An arginine on a helix of the bacterial small ribosomal subunit protein uS15 meets both aspartate and tyrosine side chains from a 91-residue minibinder. Nearby on this target lie exposed valines and a leucine, bordered by more basic residues.

Target sequence: MKYSKETSKIIQDAGIDANNVGSSEAQIALLTDRIRSLTEHVKLHKKDVHSRHGLVKLVSERRKQLKYLRKTKLDSYDTLITKLSIRGL

Starting binder: DENIKLDLNDPKEVEKFLKIVEKKYEKSKEKVEKLIEEAKKKGAKELSAVLDEDYIYFLYTVKDDKGEPVSGVDVLRGDKLISLEEYLENQ

This is the structural model for those sequences.
Amino acid sequence: MKYSKETSKIIQDAGIDANNVGSSEAQIALLTDRIRSLTEHVKLHKKDVHSRHGLVKLVSERRKQLKYLRKTKLDSYDTLITKLSIRGL
Amino acid sequence: DENIKLDLNDPKEVEKFLKIVEKKYEKSKEKVEKLIEEAKKKGAKELSAVLDEDYIYFLYTVKDDKGEPVSGVDVLRGDKLISLEEYLENQ
Repeated sequence: MKYSKETSKIIQDAGIDANNVGSSEAQIALLTDRIRSLTEHVKLHKKDVHSRHGLVKLVSERRKQLKYLRKTKLDSYDTLITKLSIRGL
Repeated sequence: DENIKLDLNDPKEVEKFLKIVEKKYEKSKEKVEKLIEEAKKKGAKELSAVLDEDYIYFLYTVKDDKGEPVSGVDVLRGDKLISLEEYLENQ
């Protein structure tokens, strides 16, 4: 994945070290931003089946990363879901 | 992550899928049956299901009150079936 200034800002706004882009925390933050953007898109484009399938894939991927984070770093998991305002597992 | 595509006009495919739901999601079979029946009544020809452990995502296209196609995503978690948008807004 190529990293942009936008990517770094999303990670920093989540309270994650911008140098730690490969972490589960960073991936969850990036997925959350993409999920929120795509959710707004599908609200406006109700006939866009391809985007809805993409949204399901992103949500499922974030669930997998959240499961891994909770199993390996429970305190980080609790902090991150509060910071990102997402429901836990 | 299992992807299942159902022809809603083929009772054998629907019955086979409902057996999967019954085996894994016991109490939610009736809700899935109702979702399928309501989707069929609204013009849906097929339904896609993505199975993700304790979650099932249902993707379908129905017609609104004006006859226009509208696509939706519903999420089954345990015995609760809600739209994906509602699920994401309650996060």

Every structure and binding effect described here is a computer prediction, not a measurement. Each mutant is made from the best design so far and compared with it. Residues belong to the binder unless marked as the target's.

Problem: Y57, on strand 3, rests against target V56 and V59. Is Y57L predicted to bind more strongly, more weakly or about the same?

Solution: Much more weakly, and the mutant cannot be placed reliably on the target. Leucine is still hydrophobic, so the reach and broad face of the ring probably matter for covering these valines.

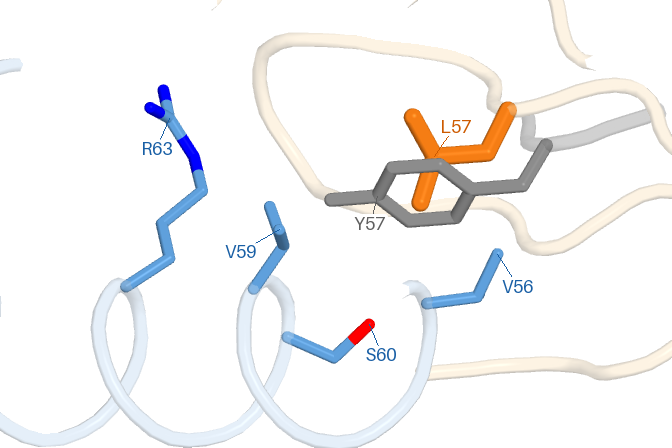
Y57L beside target V56, V59, S60 and R63, with the old side chain gray, the new one orange and target residues blue. These views use one predicted model apiece and draw its polar contacts as dashes; the text goes by what most predictions agree on, which may be fewer bonds.

Problem: Loop residue E53 lies against target K67 and forms a salt bridge with it. Does E53Y reduce the predicted affinity?

Solution: No, it leaves it about as it is. The tyrosine only grazes target K67, which suggests that this salt bridge is dispensable. The mutation is not kept.

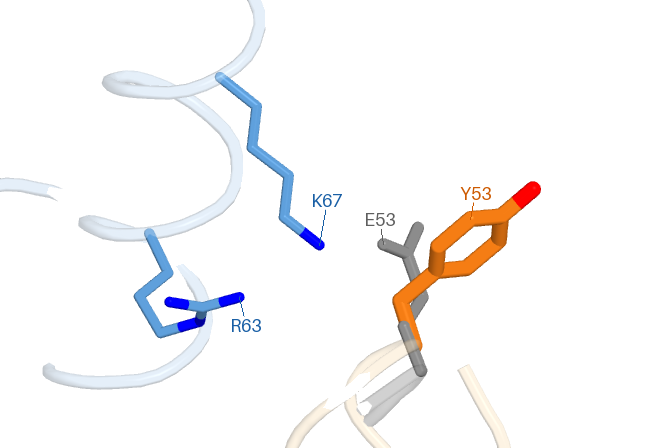
E53Y with target R63 and K67.

Problem: E68, on strand 4, pairs its charge with target K47. Characterise the computed binding outcome of E68P.

Solution: Essentially unchanged, so E68 stays. Proline leans on target K47, and E53 gains a salt bridge to target R63, perhaps offsetting the lost pairing.

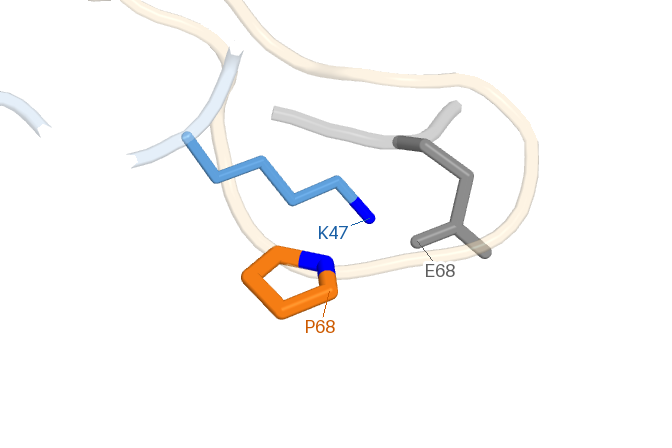
E68P near target K47, with the old binder laid onto the new pose.

Problem: Y57R puts a charge in place of the ring covering target V56 and V59. Would it be expected to hurt the binder's grip?

Solution: Yes, severely, and no dependable bound arrangement emerges. Arginine has length, but its charged tip is probably ill suited to valines surrounded by basic residues.

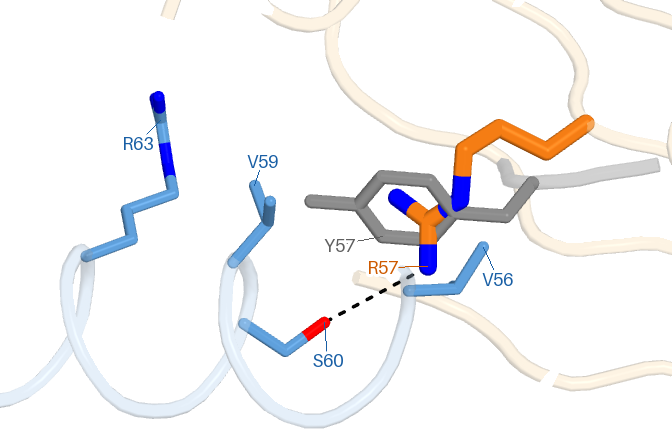
Y57R with target V56, V59, S60 and R63.

Problem: D52, on strand 2, hydrogen-bonds to target S60, and both it and loop residue D54 form salt bridges with target R63. Sort D52W+D54E by prediction: stronger binder, weaker binder or no change.

Solution: A far weaker binder, with no trustworthy placement. Glutamate keeps its charge while tryptophan trades charge for bulk, making D52W the likelier cause, though the pair does not isolate it.

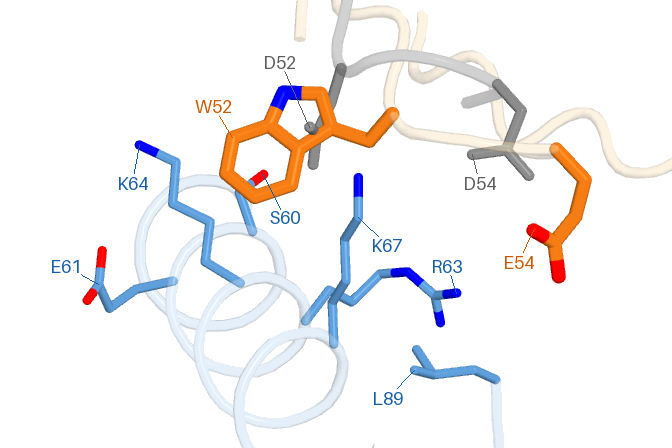
D52W+D54E among target residues including S60, R63 and K64.

Problem: V50, on strand 2, brushes target V56, while L88, on helix 3, nestles against target I35, L55 and V59. Does V50D+L88M lower the modelled affinity?

Solution: Yes, it lowers it, and the binding geometry becomes uncertain. A carboxylate beside a valine could be responsible, as could a poorer fit of flexible methionine in the leucine's place.

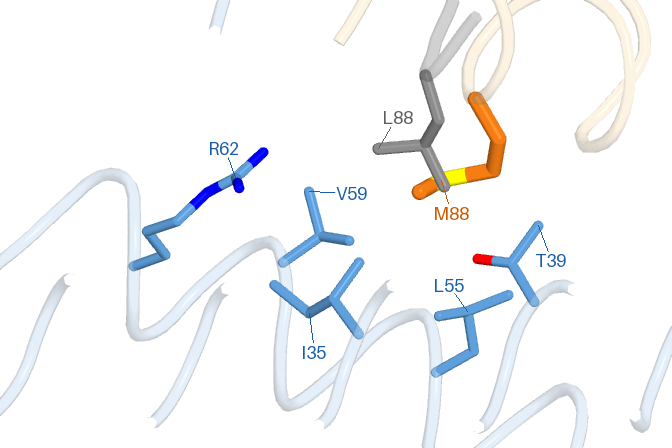
L88M with target I35, T39, L55, V59 and R62.

Problem: D52G removes the side chain that engages target S60 and R63. What is the predicted effect on binding?

Solution: Binding is greatly impaired in the model, which finds no convincing complex. This time position 52 is isolated. Losing its polar contacts is the likely cause, and glycine may also loosen the strand.

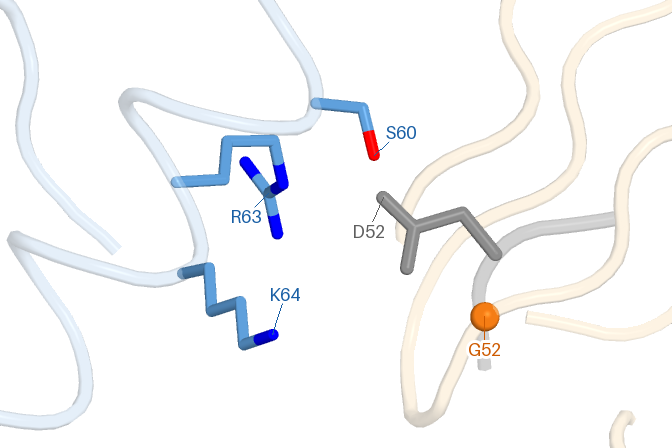
D52G with target S60, R63 and K64.

Problem: E53 pairs with target K67, and V73, on strand 4, touches target R52 and V56. Would E53W+V73T hurt the computed grip?

Solution: No, it would improve it, and both mutations are carried forward. W53 lies against target K67, while T73 hydrogen-bonds to target R52 as S71 gives up its own bond there. Tryptophan can cover a lysine's hydrocarbon stem, and threonine offers a hydroxyl in a valine-sized frame; either may explain the gain.

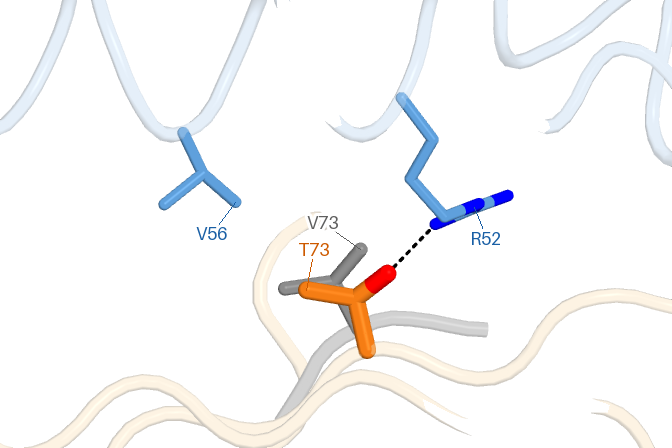
V73T with target R52 and V56.

Problem: G72, on strand 4, skims target R52. In the tail, N90 skims target S85, while Q91 hydrogen-bonds to target R36 and R62 and touches target R87. Is G72R+N90Q+Q91R predicted to be stronger, weaker or unchanged?

Solution: Stronger, and all three are kept. Q90 lies along target R87 and hydrogen-bonds to it, R91 meets target S85, and R72 hardly reaches target R52. Elsewhere, P69 meets target K47 and S71 adds a bond to the backbone of target K46. The rearranged tail may help, but no single mutation can be credited.

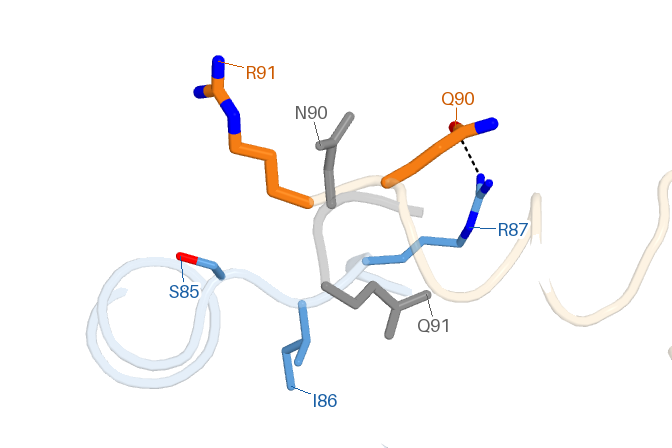
N90Q+Q91R near target S85, I86 and R87, with the old binder laid onto the new pose.

Problem: Y57 covers target V56 and V59, T73 bonds to target R52, and Y87, on helix 3, contacts target R87, partly through a backbone hydrogen bond. Does Y57V+T73E+Y87R reduce the expected affinity?

Solution: Yes, sharply, leaving no reliable docking. Loss of the Y57 ring could suffice, judging by earlier mutants, although an arginine facing target R87 may add repulsion.

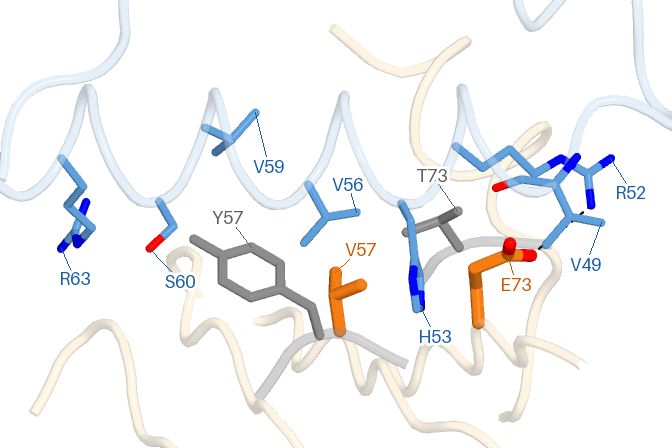
Y57V+T73E among target residues including R52, V56 and V59.

Problem: R72 makes only glancing contact with target R52. Characterise the modelled binding of R72K.

Solution: About unchanged, and R72 stays. Lysine is just as peripheral and carries the same charge, which probably explains the tolerance. Elsewhere, R77 comes near the like-charged target R87, and Q90 stops resting against that residue.

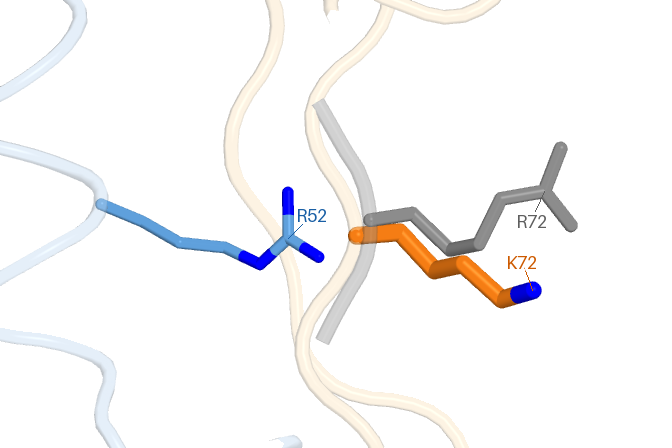
R72K with target R52.

Problem: S48, on strand 2, grazes target H53, and Y57 sits on target V56 and V59. E85, on helix 3, touches target K43 and forms a salt bridge with target R52. Would S48T+Y57L+E85D weaken the predicted hold?

Solution: Yes, greatly, and the binder's position is left unresolved. Y57L is already damaging alone in the starting design, so this result says little about the two conservative mutations.

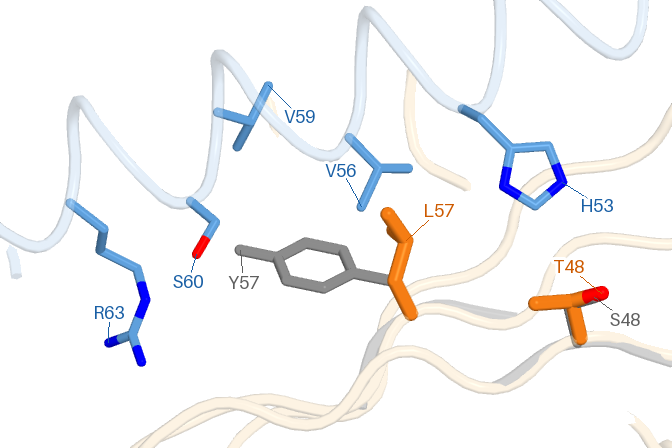
S48T+Y57L near target H53, V56 and V59, with the mutant laid onto the earlier design's pose.

Problem: Y55, on strand 3, leans on target R63. Which prediction fits Y55R: stronger binder, weaker binder or no change?

Solution: No real change, and Y55 stays. R55 still lies against target R63 despite their like charges, possibly because D52 and D54 temper the repulsion. A ring seems optional here.

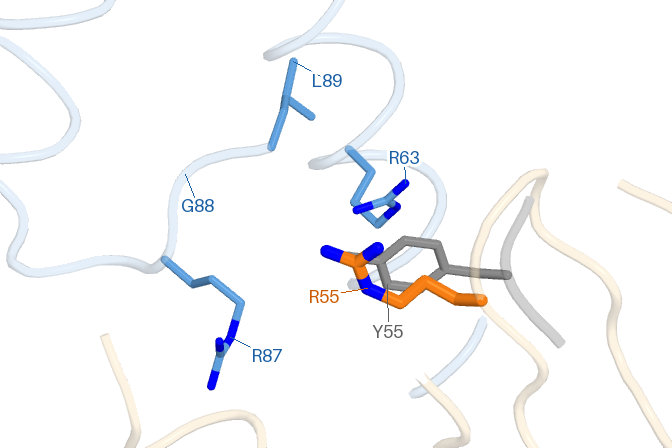
Y55R with target R63, R87, G88 and L89.

Problem: L59, on strand 3, fits against target R52, H53 and V56, and T73 hydrogen-bonds to target R52. Does L59H+T73E reduce the computed affinity?

Solution: Yes, by a wide margin, with no credible bound structure. Histidine may be too polar for the leucine's niche. Glutamate might seem to suit an arginine, but both mutants containing T73E fare badly, and neither isolates it.

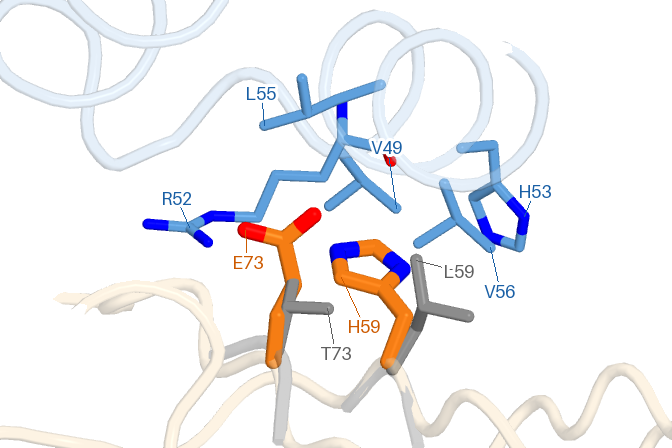
L59H+T73E near target R52, H53 and V56, with the mutant laid onto the earlier design's pose.

Problem: L84, on helix 3, touches target L55. Describe the expected binding outcome of L84F.

Solution: Impaired binding is predicted. The ring spreads over target L55, V56 and V59, but E68 and P69 lose target K47, and S71 loses its backbone pairing with target K46. The extra bulk may lever strand 4 away from that target loop.

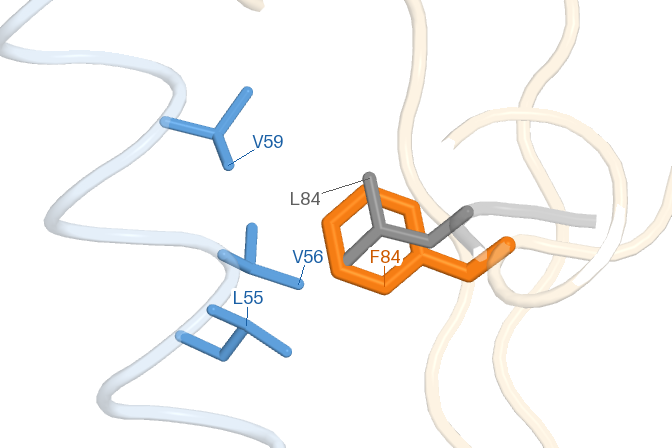
L84F with target L55, V56 and V59.

Problem: S71, on strand 4, hydrogen-bonds to target R52 and to the backbone of target K46. Would S71W hurt the binder's grip?

Solution: No, predicted binding holds about steady, and S71 stays. Tryptophan settles against target V49 and R52, while the hydrogen bonds disappear along with the E68 and P69 contacts to target K47. Newly buried surface may make up the difference.

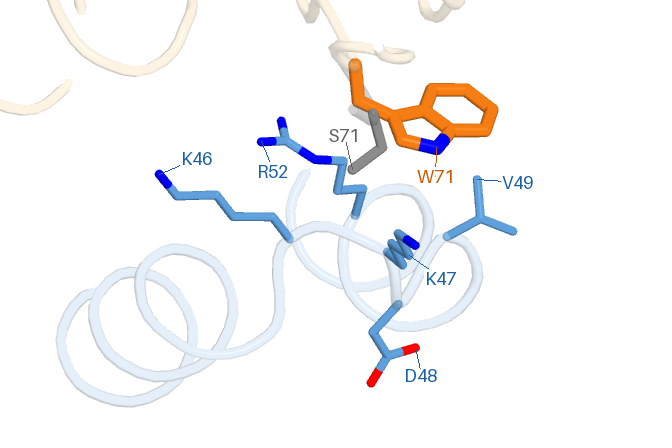
S71W with target K46, K47, D48, V49 and R52.

Problem: E89, in the loop after helix 3, forms a salt bridge with target K43. Is E89K modelled as a stronger binder, a weaker one or no different?

Solution: A stronger one, and the mutation is kept. K89 has no lasting contact with the target, and Q90 shifts from target R87 to target S85. These contacts do not explain the gain.

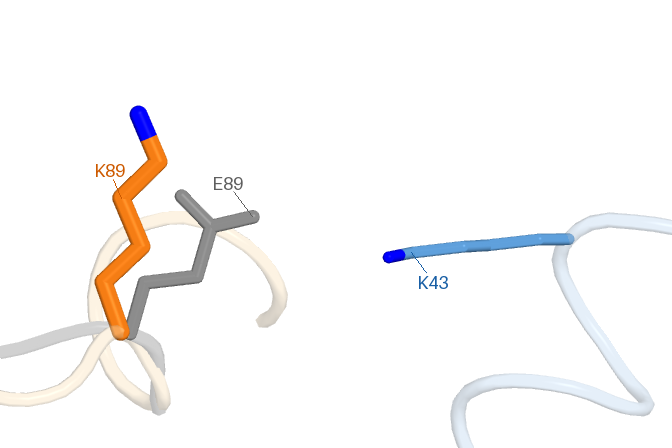
E89K with target K43.

Problem: L59 contacts target R52, H53 and V56, L84 touches target L55, and R91 now only brushes target S85 and R87. Does L59I+L84F+R91Q reduce the predicted affinity?

Solution: Yes, heavily. F84 extends to target V56 and V59, and Q91 bonds to target R62, but I59 no longer reaches target R52. Y87 moves from target R87 to target V59, and L88 leaves target I35, suggesting that helix 3 is displaced. L84F is unfavorable alone and may contribute, though the shares cannot be separated.

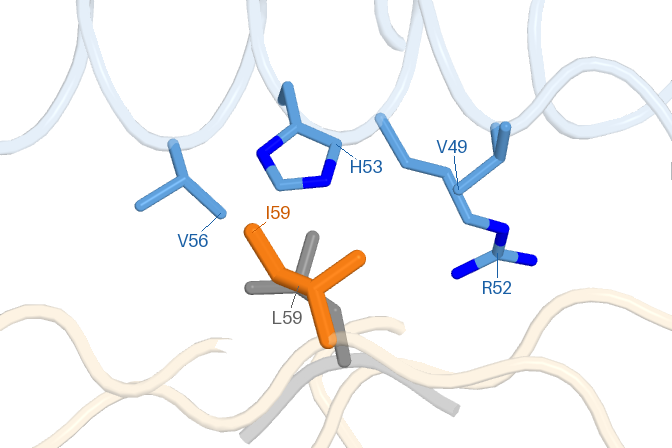
L59I with target V49, R52, H53 and V56.

The best design overall carries E53W+G72R+V73T+E89K+N90Q+Q91R. It is predicted to bind far better than the start, and its interface is modelled with confidence.

Final binder: DENIKLDLNDPKEVEKFLKIVEKKYEKSKEKVEKLIEEAKKKGAKELSAVLDWDYIYFLYTVKDDKGEPVSRTDVLRGDKLISLEEYLKQR

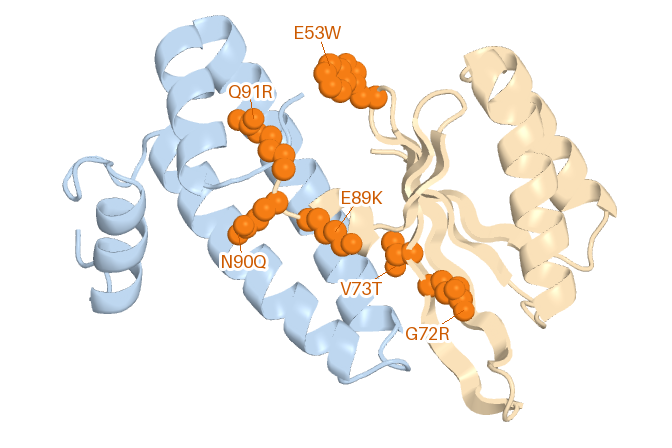
The whole final complex, with the target pale blue, the binder pale orange and side chains that differ from the start as orange spheres.

The predictions favor a binder that covers the target's hydrophobic patch with closely fitted side chains: tyrosine at 57 over target V56 and V59, leucine at 59 against target H53 and V56, and leucines at 84 and 88 around target L55. Around that patch they favor polar partners, chiefly aspartate at 52 for target S60 and R63. Single mutations support Y57, D52 and L84, whereas the case for L59 and L88 rests on combinations.

Tryptophan at 53 by target K67 and threonine at 73 by target R52 are favored as a pair, as is the trio R72, Q90 and R91. Positions 53, 55, 68, 71 and 72 tolerate the substitutions tried. Not every salt bridge is worth keeping, since lysine is preferred to glutamate at 89 even on this basic target. The changes to avoid, by these predictions, are a smaller or charged residue at 57, loss of the aspartate at 52, a bulky ring at 84 and, less certainly, charge or histidine against the hydrophobic patch at 50 or 59.